# A minibinder for a clostridial anti-sigma factor antagonist

The site on this anti-sigma factor antagonist from Clostridia posed a mixed chemical problem. Its helices and loops placed hydrophobic side chains beside hydroxyls and charges, and a binder had to cover the former without leaving the latter buried and unpaired.

Target sequence: MLNIEKITEDGVLTVLLDGKLDTGTTPELSAAVENDAETAEKIIIDMENLKYISSAGLRLLLSLHKKMMPKEGLIIKNVNETNMEIFEFTGFADILNIE

The starting design, an 87-residue minibinder, faced the site with its β-strands.

Starting sequence: DEEDEDVEIYFFIVKFNGTIIELILVYNKKKGTARAYVHLDGEPYFVRLRVRGKRTAREILEEILKRVLRKKGIKFPDFEIIDEEEV

The predicted pose of the binder on its target:
């Protein structure tokens, strides 16, 4: 289960995730941000309440990262210890901008 | 005169006995290392390999799957790649 909240302010899209980002829920996030990502200058993904990210979730984050590279970028915030270990194991911590 | 950045990232979806396995494979050709984050029946597996010589992503995938499925007591798995993308 994944709950998605979006806040847009001054060209910045903030996305608050609650639950799990996996094979079943990744399409929901992709659809939720598809149009906003076209107009945003910066995307912030807040993972404070994201319990878990699977390989499918990582695929989507990398896709968004690449999409936002010509703009102000994608920022990942509030990563829990479990998900940070996943980012570090895969090397995504060196690719993604994690605050 | 550019040497390739030698980290390749692949996403695979694989079918095994009606079960879907999804994974990210990170292959560093210069270091000869591969790392995979694998999901089988919702259970995560983390695989590290040393890769000698030049290997294809599919050859590395086969070794990863053998290691993961061996933990389930399965030898010589019969699997089908149903999605493959270099990310």
């Amino acid at each position: 289960m994944l709950n998605i909240e979006k806040i847009t302010e001054d060209g910045v899209l903030t996305v608050l995730l609650d639950g799990k980002l996996d094979t079943g829920t990744t399409p929901e996030l992709s659809a939720a941000v598809e149009n906003d990502a076209e107009t945003a200058e910066k995307i912030i993904i807040d993972m404070e309440n994201l319990k878990y990210i699977s390989s499918a979730g990582l695929r989507l984050l990398l896709s968004l990262h690449k999409k936002m590279m010509p703009k102000e970028g994608l920022i990942i915030k509030n990563v829990n210890e479990t998900n940070m270990e996943i980012f570090e194991f895969t090397g995504f911590a060196d690719i993604l901008n994690i605050e | 005169d550019e040497e390739d950045e030698d980290v390749e990232i692949y996403f695979f979806i694989v079918k095994f006995n009606g079960t879907i396995i999804e994974l990210i494979l990170v292959y560093n050709k210069k270091k000869g290392t591969a790392r995979a984050y694998v999901h089988l029946d919702g259970e995560p597996y983390f695989v590290r390999l040393r890769v000698r010589g030049k290997r294809t992503a599919r050859e590395i995938l086969e070794e990863i799957l053998k290691r993961v499925l061996r933990k389930k007591g399965i030898k010589f798995p019969d699997f089908e790649i149903i999605d493959e993308e270099e990310v």

All structures and effects on binding were predicted by computation, not measured. Each round made one change to the incumbent, the best design so far.

## Round 1: lysine in place of Pro44

Pro44, on the binder's fourth strand, only grazed target Tyr52. With lysine there, the interaction was predicted to be essentially unaffected. The lysine lay against Tyr52, but that contact apparently added little.

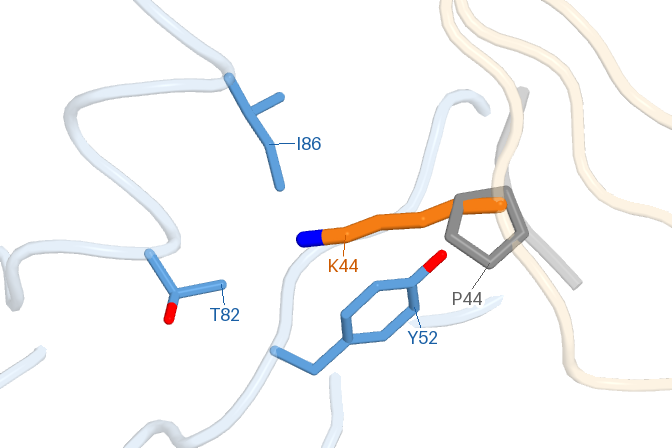
Lysine (orange) in place of Pro44 (gray), with target Tyr52, Thr82 and Ile86 (blue). These views use one predicted model apiece and draw its polar contacts as dashes; the text goes by what most predictions agree on, which may be fewer bonds.

## Round 2: tyrosine in place of His39

His39, on the third strand, hydrogen-bonded to target Tyr52 and rested against target Ser54. The variant's modelled grip neither tightened nor loosened. Tyrosine kept the Ser54 contact and bonded to target Asp22 instead, plausibly an even trade of polar partners.

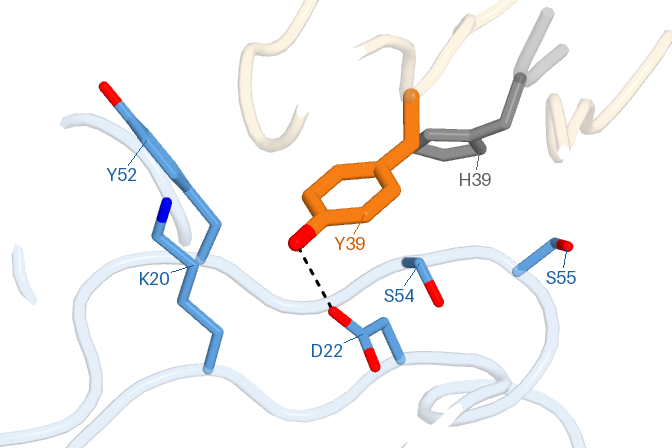
Tyrosine in place of His39, with target Asp22, Tyr52 and Ser54.

## Round 3: tyrosine in place of Phe46

Phe46, on the fourth strand, covered target Ile86 and Phe89. Adding a hydroxyl left predicted binding about unchanged. Tyrosine touched only Phe89, suggesting that a six-membered ring against that residue was sufficient.

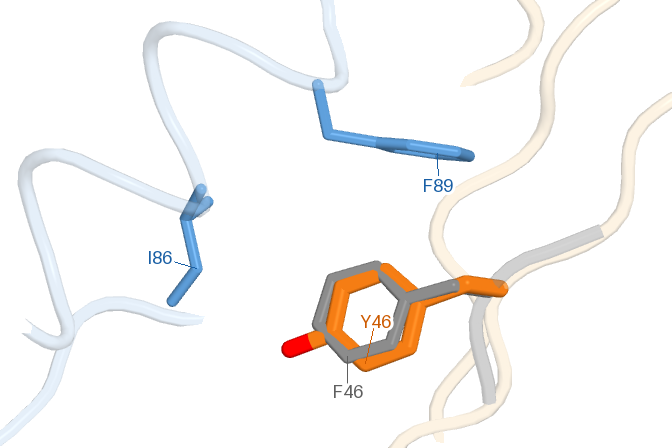
Tyrosine in place of Phe46, with target Ile86 and Phe89.

## Round 4: glutamate in place of Phe11

Phe11, on the first strand, lay across target Ser55, Ala56 and Arg59. The glutamate variant was a far weaker predicted hit than the incumbent. It could not be placed reliably on the target. Burying a charge probably cost more than the nearby arginine could repay.

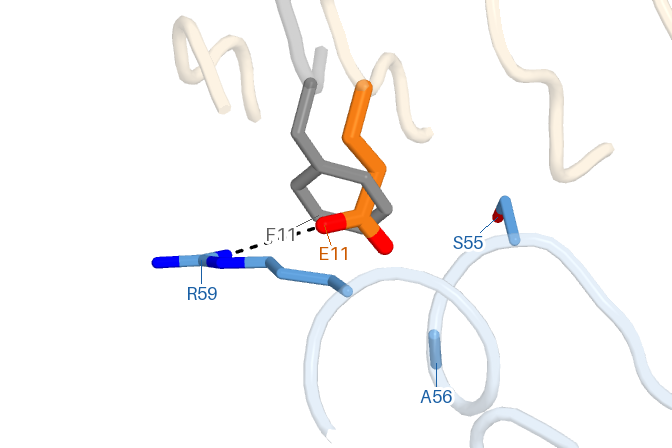
Glutamate in place of Phe11, with target Ser55, Ala56 and Arg59.

## Round 5: arginine in place of Glu22

Glu22, on the second strand, hydrogen-bonded to the target's Thr23, Ser55 and Ala56 backbone. The arginine variant was predicted to bind about as well. Arginine lost those bonds and merely leaned on Thr23, so glutamate's bonds may have brought little net benefit.

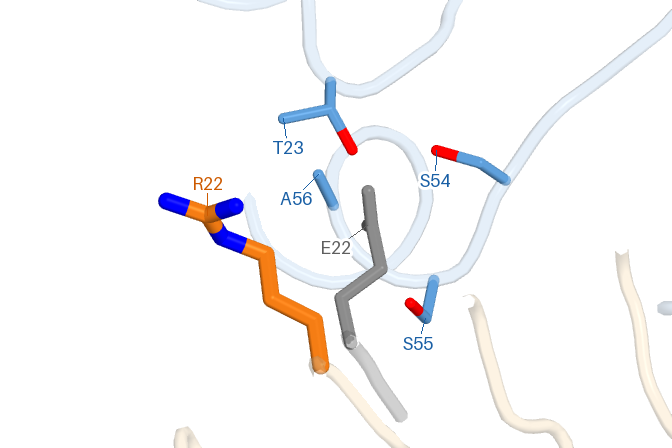
Arginine in place of Glu22, with target Thr23, Ser55 and Ala56.

## Round 6: glutamine in place of Phe11

A neutral amide replaced the ring covering target Ser55, Ala56 and Arg59. The interaction was predicted to be strongly disfavored. Glutamine still touched Ser55 and Arg59 and even hydrogen-bonded to the arginine, but this seemingly could not replace a broad nonpolar face.

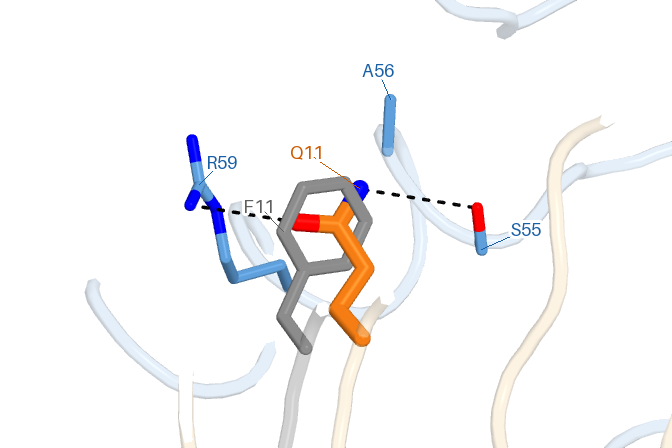
Glutamine in place of Phe11, with target Ser55, Ala56 and Arg59.

## Round 7: aspartate in place of Val87

The binder's terminal Val87 touched target Leu62, and its backbone hydrogen-bonded to target Lys66. With aspartate, the computed grip loosened. The new residue formed a salt bridge with Lys66 and stayed against Leu62. An exposed ion pair may have been poor compensation for setting a charge beside leucine.

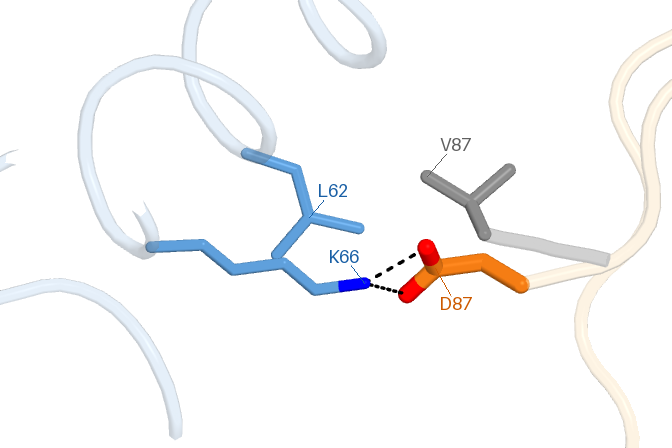
Aspartate in place of Val87, with target Leu62 and Lys66.

## Round 8: glutamine in place of Arg35

Arg35, on the third strand, lay against target Phe89 and hydrogen-bonded to its backbone. Glutamine left expected binding much as it was. Both interactions survived, implying that the positive charge was dispensable.

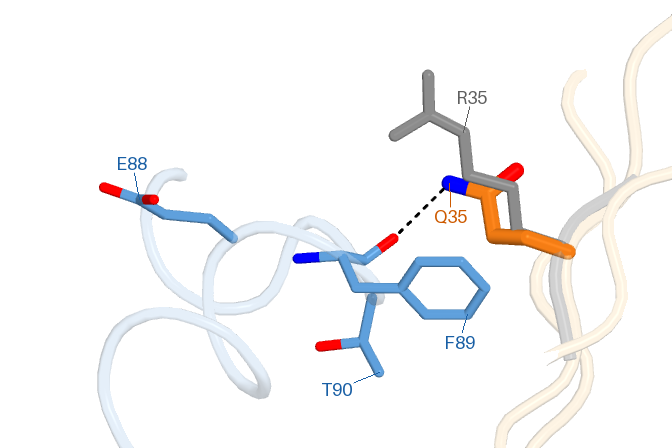
Glutamine in place of Arg35, with target Glu88, Phe89 and Thr90.

## Round 9: glycine in place of Arg35

This change removed the side chain that met target Phe89. The glycine variant was a weaker predicted hit than the incumbent. The hydrogen bond vanished and little contact with Phe89 remained. That loss was a likely cause, although glycine may also have destabilized the strand.

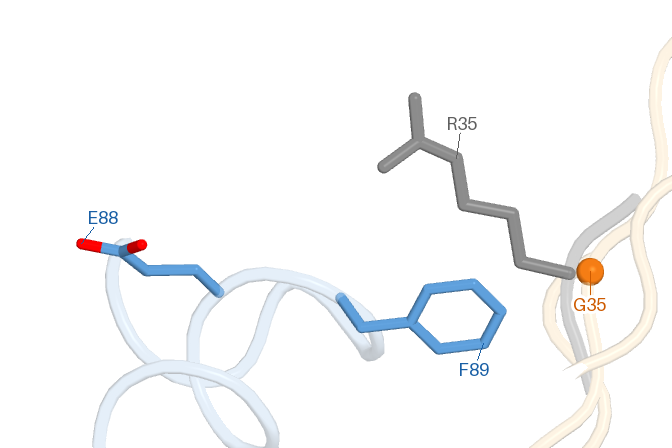
Glycine in place of Arg35, with target Glu88 and Phe89.

## Round 10: tryptophan in place of Phe46

A larger aromatic replaced the ring on target Ile86 and Phe89. The variant was predicted to bind worse. Tryptophan touched both residues, so the contacts did not explain the decline. Its bulk perhaps fitted less comfortably.

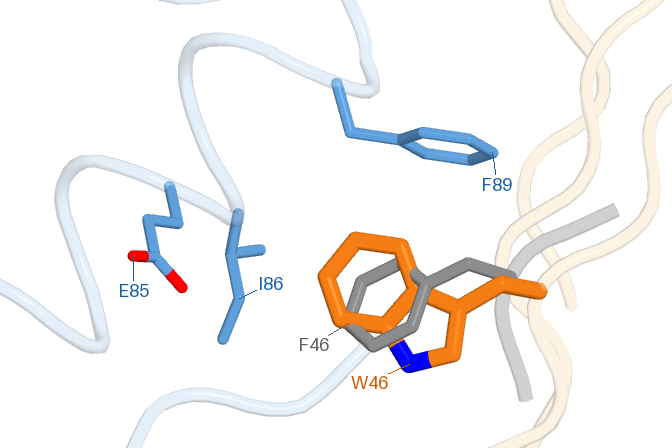
Tryptophan in place of Phe46, with target Glu85, Ile86 and Phe89.

## Round 11: valine in place of Phe11

A small hydrophobic residue replaced the ring spanning target Ser55, Ala56 and Arg59. The modelled interaction was heavily disfavored. Valine reached only Arg59. Together with glutamate and glutamine, it suggested that this position needed size as well as nonpolar character.

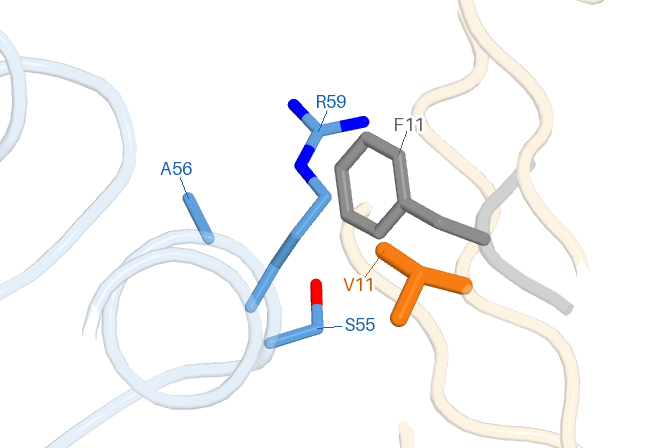
Valine in place of Phe11, with target Ser55, Ala56 and Arg59.

## Round 12: lysine in place of Arg35

Lysine kept the charge of the arginine that engaged target Phe89. The predicted grip was neither tighter nor looser. Like glutamine, lysine preserved the packing and the bond to the Phe89 backbone, so reach and a hydrogen-bond donor appeared to be what mattered.

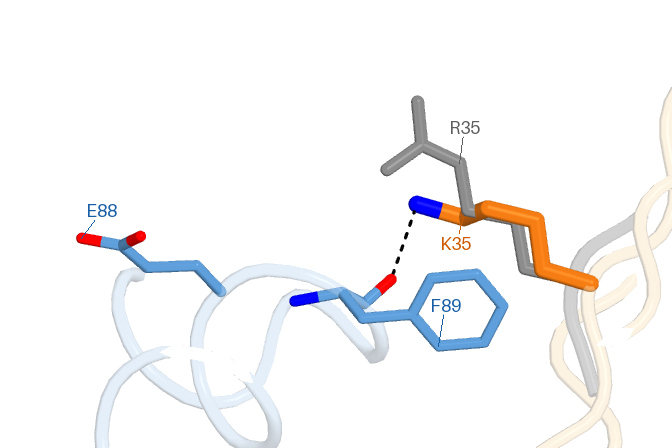
Lysine in place of Arg35, with target Glu88 and Phe89.

## Round 13: valine in place of Leu23

Leu23, on the second strand, scarcely met target Ser55. Valine weakened predicted binding. Its contact was equally marginal and offered no direct explanation. Neighboring binder Glu22 shifted its bond from the Ser55 side chain to the backbone, hinting at an indirect effect.

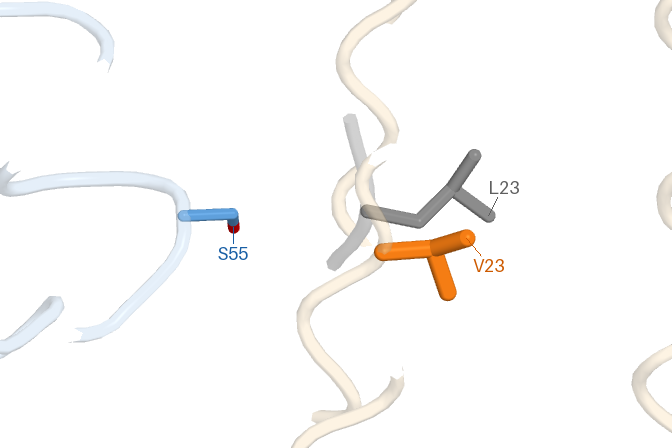
Valine in place of Leu23, with target Ser55.

## Round 14: tyrosine in place of Ala36

Ala36, on the third strand, made only glancing contact with target Phe89. The tyrosine variant was a far weaker computed hit, and no dependable bound arrangement emerged. Side chains alternate faces along a strand, and both neighbors faced the target, so the ring probably crowded the binder's own core.

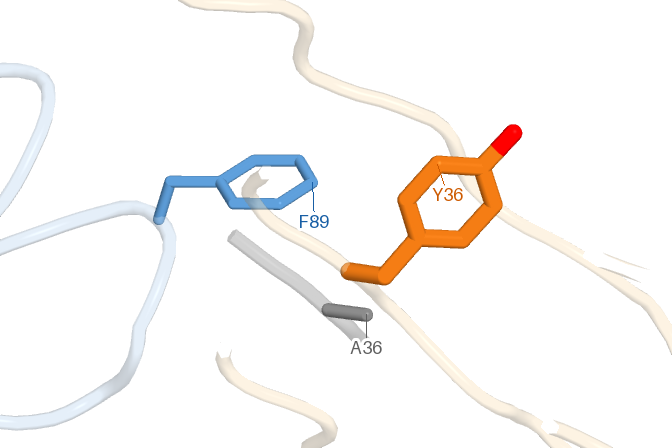
Tyrosine in place of Ala36, with target Phe89.

## Round 15: arginine in place of Tyr37

Tyr37, on the third strand, hydrogen-bonded to the target's Tyr52 and Ile53 backbone while nestling among target Ser54, Ser55, Leu58, Ile86 and Thr90. The arginine variant was predicted to bind far worse. Its position on the target was uncertain. A flexible cation presumably suited this partly hydrophobic pocket poorly, whereas tyrosine served both its nonpolar and polar groups.

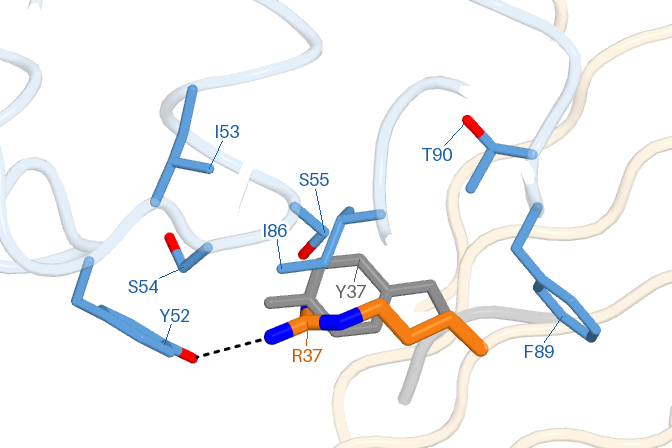
Arginine in place of Tyr37, with target Tyr52, Ile53, Ser54, Ile86 and Thr90.

## Round 16: isoleucine in place of Phe46

A branched aliphatic chain replaced the ring over target Ile86 and Phe89. The interaction was predicted to be disfavored. Isoleucine retained only Phe89, but so had the tolerated tyrosine, which made the missing flat ring a likelier cause than the lost Ile86 contact.

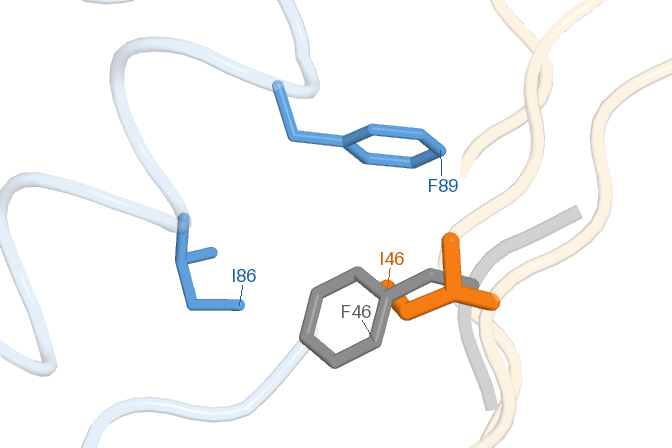
Isoleucine in place of Phe46, with target Ile86 and Phe89.

## Round 17: leucine in place of Val26

Val26, on the second strand, rested on target Thr90. With leucine, the predicted grip tightened, and this variant became the incumbent.

Leucine still touched Thr90. Elsewhere, binder Phe11 exchanged target Ala56 for Leu58, and binder Tyr37 gained target Phe89, while contacts from binder Ile9 to target Phe92 and from binder Val87 to target Lys66 lapsed. Similar shifts had accompanied weaker variants, so the benefit may instead have come from leucine filling the space over Thr90 more fully.

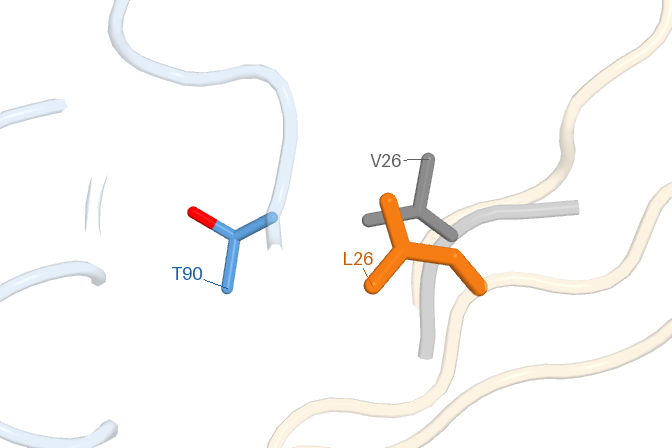
Leucine in place of Val26, with target Thr90.

## Round 18: aspartate in place of Glu22

In the incumbent carrying Leu26, binder Glu22 hydrogen-bonded to the side chains of target Thr23, Ser54 and Ser55 and the backbones of target Thr23 and Ala56. Aspartate strengthened predicted binding and was carried forward with Leu26.

It kept the hydroxyl partners and bonded to the backbones of Ser55 and Ala56, while binder Ile20 gained contact with Thr23. Backbone amides at the start of a helix are good partners for a carboxylate. Since arginine had matched glutamate without such bonds, they perhaps paid off only when made by a shorter, less flexible side chain.

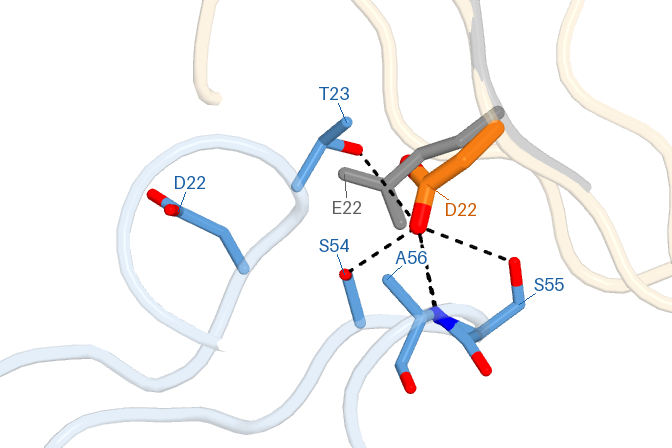
Aspartate in place of binder Glu22, with target Thr23, Ser54, Ser55 and Ala56.

## Round 19: glycine in place of Phe46

This change deleted the ring lying on target Ile86 and Phe89. The glycine variant was a far weaker predicted hit than the incumbent. Only a faint contact with Phe89 remained, probably leaving the hydrophobic patch uncovered and the strand more flexible.

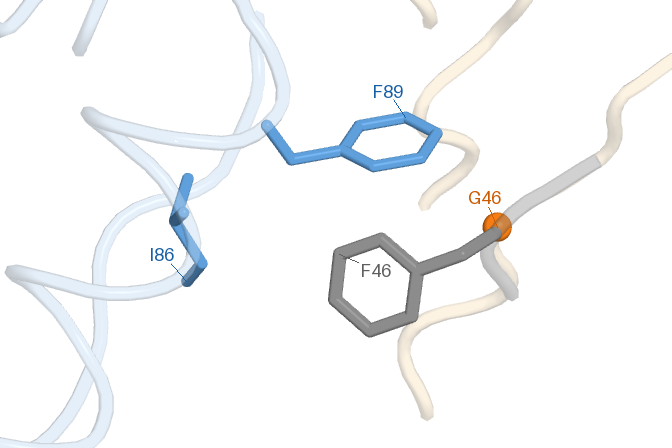
Glycine in place of Phe46, with target Ile86 and Phe89.

## The final design and what the target favored

The best design carried leucine in place of Val26 and aspartate in place of Glu22. It was predicted to bind far better than the starting design, with a confidently modelled interface.

Final sequence: DEEDEDVEIYFFIVKFNGTIIDLILLYNKKKGTARAYVHLDGEPYFVRLRVRGKRTAREILEEILKRVLRKKGIKFPDFEIIDEEEV

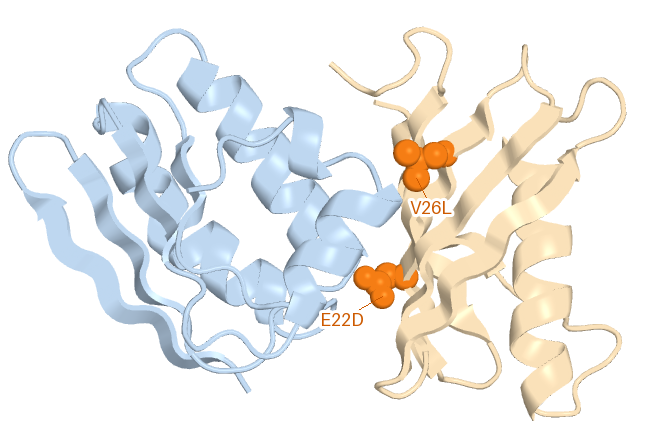
The final complex, with the target pale blue, the binder pale orange, and binder Asp22 and Leu26 side chains as orange spheres.

The predictions favored an interface carried by the binder's aromatic rings: Phe11 against target Ser55, Leu58 and Arg59, Tyr37 in the partly polar pocket, and phenylalanine or tyrosine at position 46 over target Phe89. Around these, they favored leucine at binder position 26 against target Thr90, aspartate at 22 beside the target's hydroxyls and backbone amides, and a long hydrogen-bond donor at 35. Binder positions 39 and 44 tolerated the changes tried.

The predictions argued against small or polar residues at binder position 11, arginine at 37, glycine at 35, and an oversized or nonaromatic residue at 46. They also disfavored trading Val87 for aspartate despite its salt bridge, and shrinking Leu23 or greatly enlarging Ala36, binder residues that hardly met the target but may have supported the fold.